Target, the Helicobacter 30S ribosome-binding factor RbfA: MRDRTKILQARKEAFLLEIISGAMTNLDDDRLNTLEIIAVKCSKGKHDAKIFVNASDITKQEQTQILNAFNKAKHLLKEYVLSATSWYHSPNFTLVFDDSLQIQNRLDDIFKQIHAKDSKGN

Starting minibinder, 69 residues: MTRAERLEELRAAFKSGMALKQSLLAQAIAAEANGAPREERERLAREIGEASEEISVLSVQLRQALRAQ

Backbone model:
Amino acid sequence: MRDRTKILQARKEAFLLEIISGAMTNLDDDRLNTLEIIAVKCSKGKHDAKIFVNASDITKQEQTQILNAFNKAKHLLKEYVLSATSWYHSPNFTLVFDDSLQIQNRLDDIFKQIHAKDSKGN
Amino acid sequence: MTRAERLEELRAAFKSGMALKQSLLAQAIAAEANGAPREERERLAREIGEASEEISVLSVQLRQALRAQ
């Protein structure tokens, strides 16, 4: 039998990716609305969500500026999430910069895990 | 094409690419849940990779265009 909890978590994180991508692209700050959102990972125990962005072409100085802008815009992001969902509470969001291929490899790993379940008769 | 028109074209392409990737991810999760054939799941993985590559290019182009302002 498939692990229902892992499937539900993956669907929740994919749904968050959709909502957050829409919210970020609708912000009026060009430092934020041009970010490629790679993945959203939600912590099970804390209602925390990490937003992973591709930072391969973004300097450390620019990352600091983006983080500062993000922290000022967080409330708009939370309002967008609540208006786009029927949730009573929005997760706490933190921005995580991936200035390498690590996050892209993590997405590949998720699909490899899906494939591995089938291959190994899981 | 004006600079503003190019920026708007890039933004639209970027938003479209993100929407496509999200649709493909939803399809991949559903395919896993429904036990879809391996060929279909592999196709979805390839399409997600291609969409991701396009989005990365568009994101870089947008940032370069904005830096030039």

The binder lay across RbfA as two helices. At one end, its R11, S59, R63 and R67 made polar contacts around the target loops bearing D30, T34 and D57. At the other, its L25, A28, I29 and I48 met a helical surface that included target A10 and F111. All structures and binding effects were computed from modelled complexes, and none was measured. Below, residues belong to the binder unless assigned to the target, and each candidate was compared with the template, the best design up to that point.

On a first assessment, L25Y seemed neutral for predicted binding. The leucine, on helix 1, had rested against target F111, and the larger tyrosine kept that contact while also reaching target L17. The wider coverage brought no clear benefit, so the starting design remained the template.

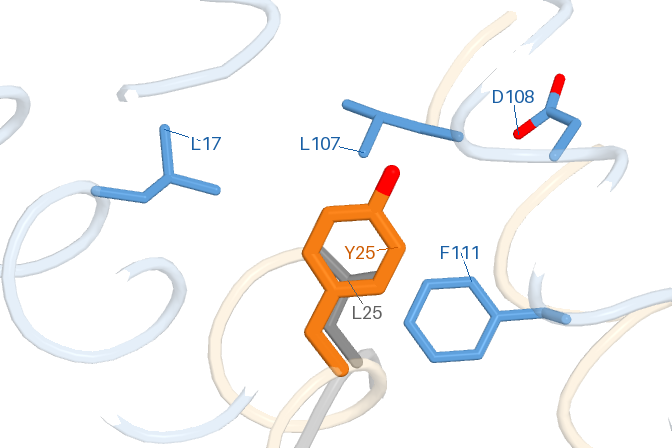
L25Y is shown with the old side chain in gray, the new one in orange, and target L17, L107, D108 and F111 in blue. Dashes in these pictures mark polar contacts in a single prediction; some don't hold up in repeat predictions, and the text doesn't count them.

The next candidate combined A28M with R63K, which was predicted to worsen binding greatly. A28 had touched target F111, while R63, on helix 2, had hydrogen-bonded to the backbone of target T34, formed a salt bridge with target D57 and leaned on target I58. The mutant could not be placed reliably, so its contacts offered no way to separate the two effects.

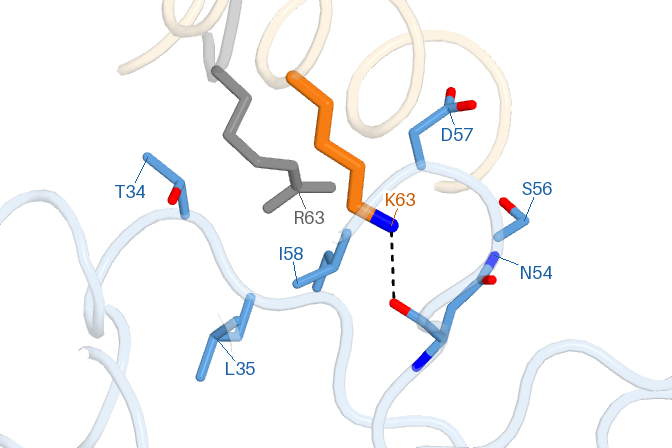
R63K is shown with target T34, L35, D57 and I58 among its neighbours.

With E42T, modelled engagement with the target remained steady. The glutamate on helix 2 had lain against target H115, whereas the shorter threonine found no lasting partner. That contact therefore appeared dispensable.

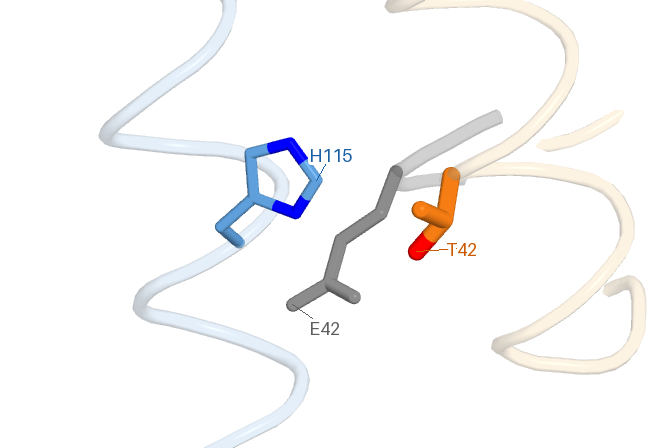
E42T is shown beside target H115.

For A33M with R63K, the prediction was a large reduction in binding. A33, on helix 1, had made no consistent target contact, and again no dependable binding mode emerged for the mutant. The shared R63K became the likelier cause, although it was not tested alone.

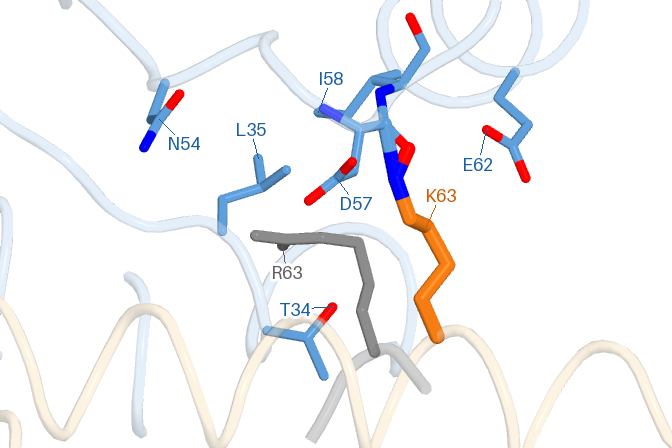
R63K is shown near target T34, D57, I58 and E62.

I55V seemed to help predicted binding and entered the template. Both isoleucine and valine sat against target E36 from helix 2, and elsewhere F14 lost its contact with target T25. Valine keeps the branched shape with one carbon fewer and may have fitted more easily, but the contacts did not explain the gain.

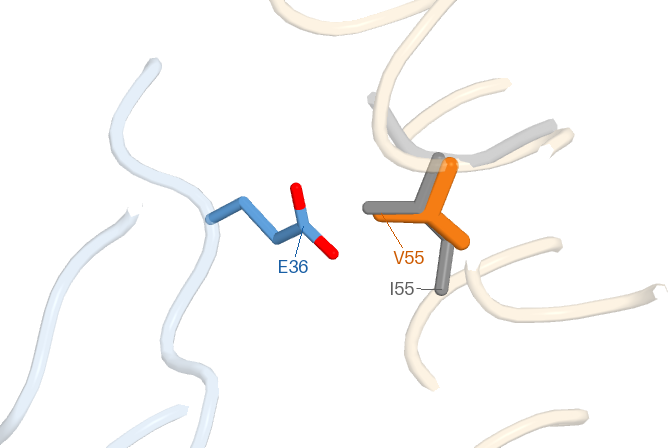
I55V is shown next to target E36.

Next came Q22L, which left computed binding about the same. The glutamine on helix 1 had contacted target E18, and leucine added the nonpolar target L17. Meanwhile S56 lost a hydrogen bond to target N54, possibly offsetting the extra packing. The template kept Q22.

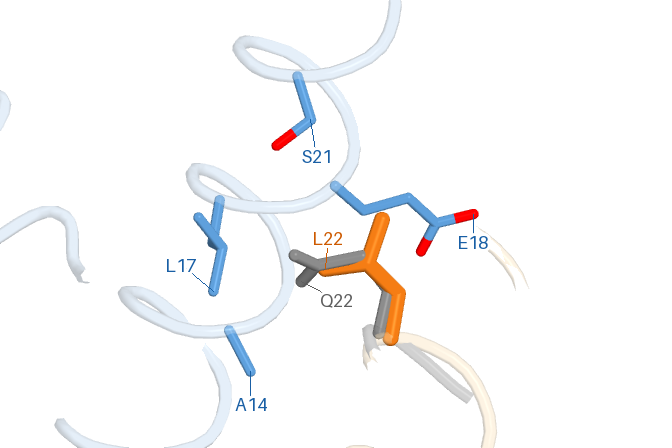
Q22L is shown with target A14, L17, E18 and S21.

The A12R variant's expected engagement was essentially unchanged. Neither side chain at this helix 1 position held a contact with the target. Although F14 regained target T25, the candidate was not adopted.

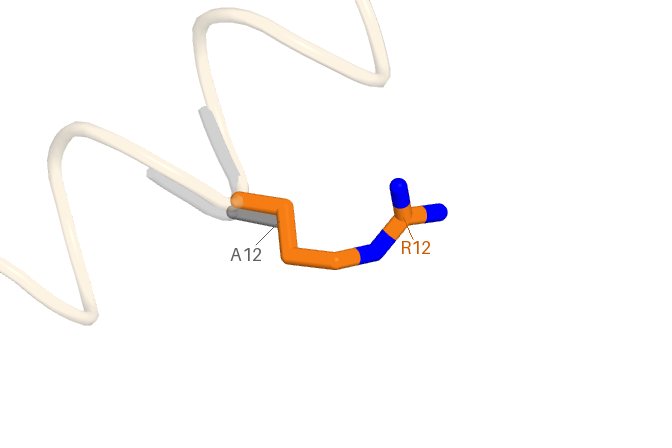
A12R is shown with no target residue close enough to be drawn.

For S52V, the prediction was no clear effect on binding. The serine on helix 2 had only grazed target E36 and L107, and valine brushed just the former. R41 gained contact with target I114, while R11 and S56 lost their respective hydrogen bonds to target N33 and N54.

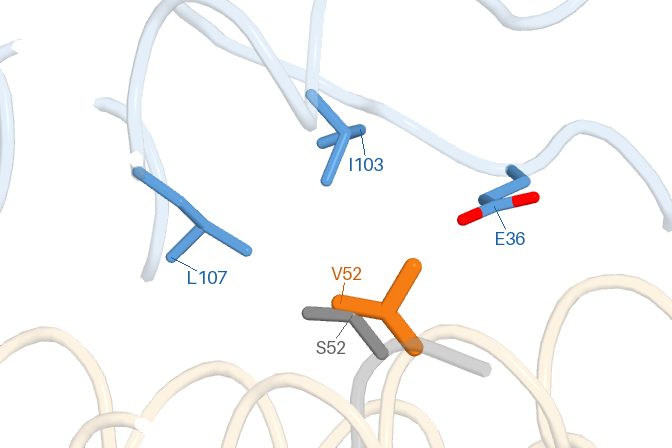
S52V is shown with target E36, I103 and L107.

Together, A12R and L25Y appeared to strengthen modelled binding, and both were carried forward. R12 still had no steady partner. L25 had only skimmed target L17 in this template, whereas Y25 settled against target A14 and L17, and M18 and Q22 gained packing against target E36 and S21, respectively. The aromatic ring plausibly covered this nonpolar patch better. However, each mutation had been neutral alone, L25Y before I55V was present, so neither could be given sole credit.

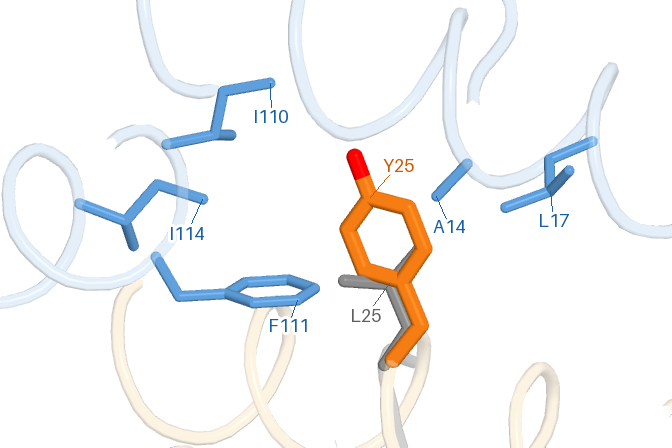
L25Y is shown with target A14, L17, I110, F111 and I114.

Another candidate carried R11I, which sharply worsened predicted binding. The arginine on helix 1 had formed a salt bridge with target D30. In the mutant, the binder adopted a different pose, with I11 against target L107 and F111. Exchanging a charge for a hydrophobic group probably removed an anchor that helped set the binder's orientation.

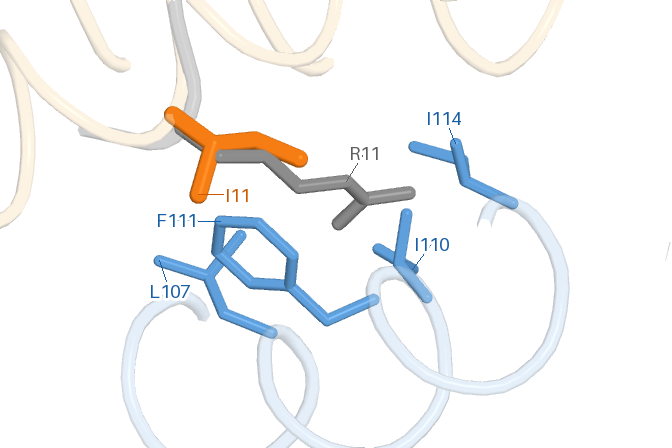
R11I is shown with the old binder laid onto the new pose, near target L107, I110, F111 and I114.

The V60F variant's computed engagement weakened. Both side chains contacted target D57 from helix 2, but R67 lost its hydrogen bond to that residue's backbone. The bulky ring may have crowded a polar loop that accommodated valine more easily.

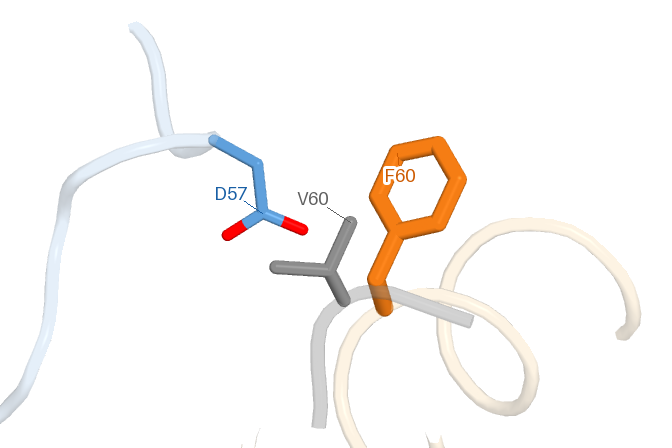
V60F is shown beside target D57.

For A26S with R63K, the predicted result was much weaker binding. A26, on helix 1, had lacked a steady contact, and serine came only marginally within reach of target A14 and E18. K63 kept the salt bridge to target D57 and touched target T34, but lost arginine's hydrogen bonds to that threonine and its packing against target I58. This suggested that charge alone could not replace the broad, hydrogen-bonding guanidinium group, though a contribution from A26S was not excluded.

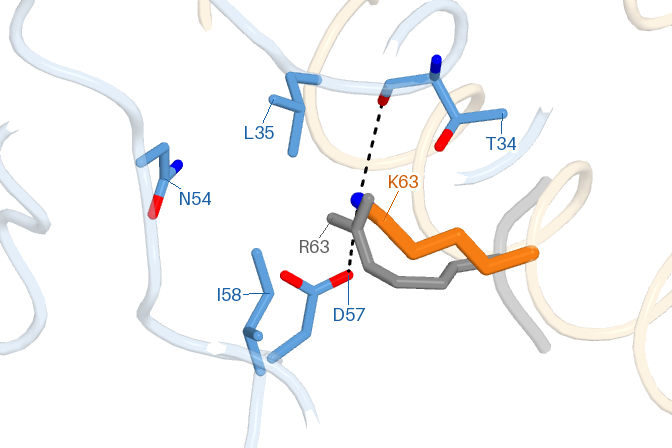
R63K is shown with target T34, L35, N54, D57 and I58.

I29G seemed to hurt predicted binding. The isoleucine on helix 1 had packed against target A10 and target R11, and glycine retained neither contact. New salt bridges from R38 and R41 to target D118 did not make up the difference. Lost packing and glycine's low helix propensity were both plausible causes.

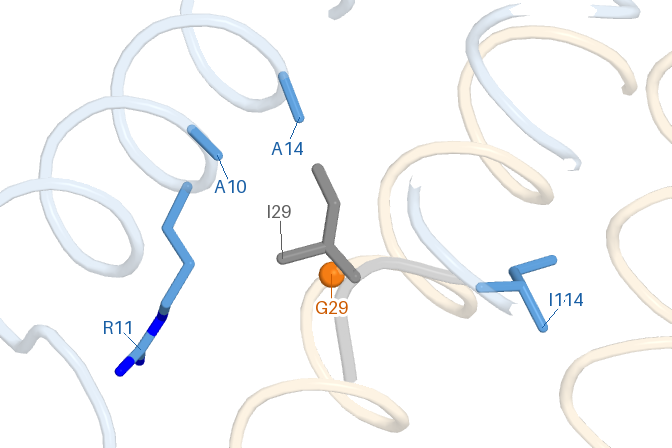
I29G is shown with target residues A10, R11, A14 and I114.

Then came I48V, which improved modelled binding and joined the template. I48, on helix 2, had no persistent contact at this stage, whereas valine met target I103 and L107. M18 also gained target S21, and S52 gained target I103. The smaller side chain may have let the helix seat more closely on this hydrophobic surface.

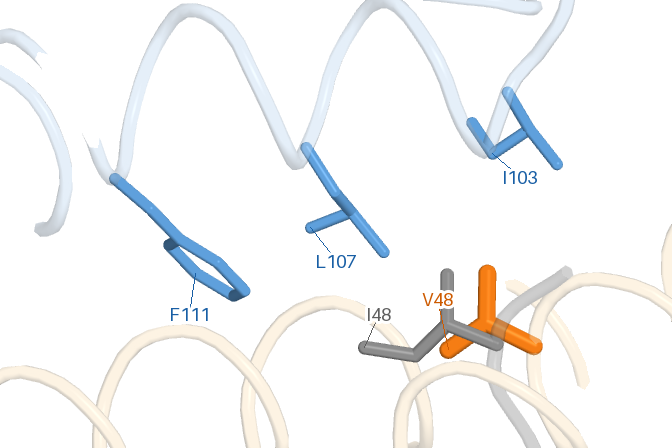
I48V is shown with target I103, L107 and F111.

With S52E, expected engagement held steady. The serine had hydrogen-bonded to target E36 and touched target I103. Glutamate kept the latter contact and formed a salt bridge with target R106, but placed its negative charge near target E36. Attraction and repulsion may have cancelled, and the template kept serine.

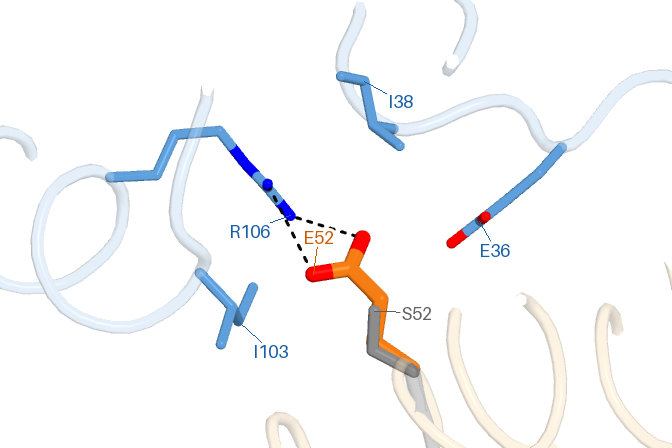
S52E is shown with target E36, I38, I103 and R106.

For R46E, the prediction was little change in binding. The arginine on helix 2 had made only glancing contact with target Q104, and glutamate had no stable partner. The position was probably too peripheral for charge reversal to matter.

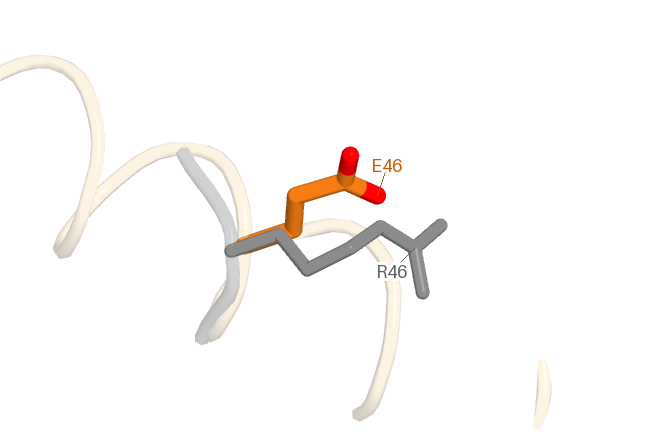
R46E is shown without target residues, none being close enough to draw.

E32T with V55A appeared neutral for computed binding and was not retained. E32, on helix 1, had packed against target F111 and H115 and hydrogen-bonded to the histidine, whereas threonine touched target I114 instead. A55 lost valine's contact with target E36. Elsewhere, contacts with target L35, A14 and F111 appeared as others with target S21, I7 and L107 disappeared, suggesting a roughly even exchange.

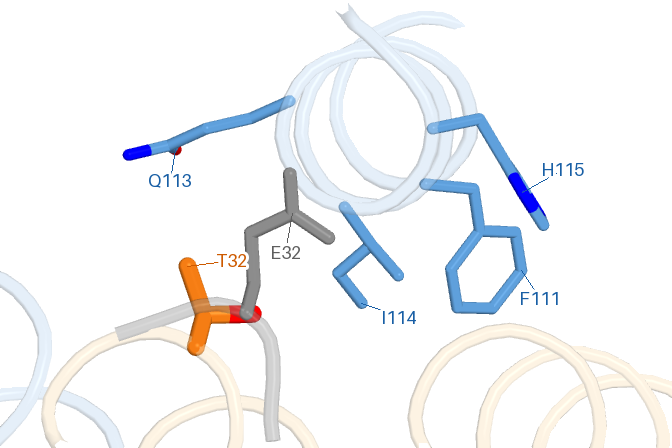
E32T is shown with target F111, Q113, I114 and H115.

A further candidate paired S56V with R63V, which worsened predicted binding. On helix 2, S56 had hydrogen-bonded to target E36, and R63 had engaged target T34, D57 and I58. The binder shifted to another pose, with V56 against target F52, V96 and D98 and V63 scarcely reaching target I103. Valine cannot supply the lost polar interactions, which may explain the shift, but the two mutations were not separated.

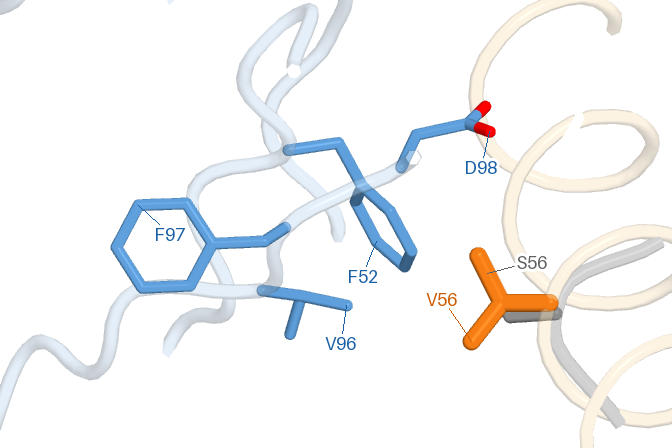
S56V is shown with the old binder laid onto the new pose, near target F52, V96, F97 and D98.

The best design overall carried A12R, L25Y, I48V and I55V. It was predicted to bind far better than the start, and its interface was modelled with confidence.

Final sequence: MTRAERLEELRRAFKSGMALKQSLYAQAIAAEANGAPREERERLAREVGEASEEVSVLSVQLRQALRAQ

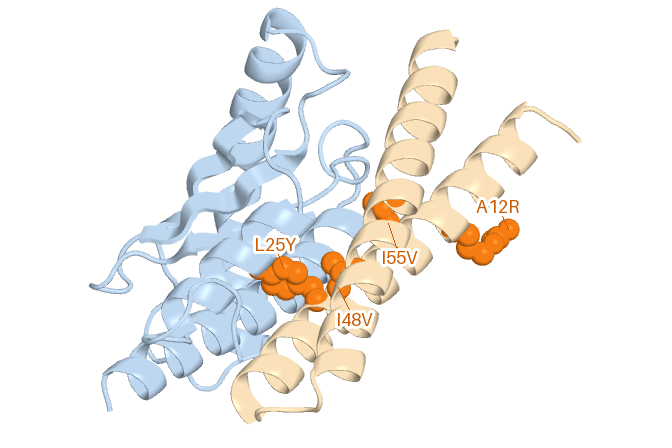
The final complex is shown with the target in pale blue, the binder in pale orange and the side chains that differ from the start as orange spheres.

Overall, the predictions favored a binder with arginines facing the target's acidic loops: R11 at target D30, and R63 at target D57 and the backbone of target T34, supported by R67 at target E62. Against the target's helices they favored hydrophobic side chains of suitable size, namely I29 at target A10, V48 at target I103 and L107, and Y25, adopted together with R12, at target A14 and L17. Around target E36, the preferred design had a compact V55 and hydrogen-bonding serines at 52 and 56, although position 52 tolerated change, as did 22, 42 and 46. The predictions disfavored isoleucine at 11, glycine at 29, a bulky ring at 60 and every combination that replaced R63, even with lysine.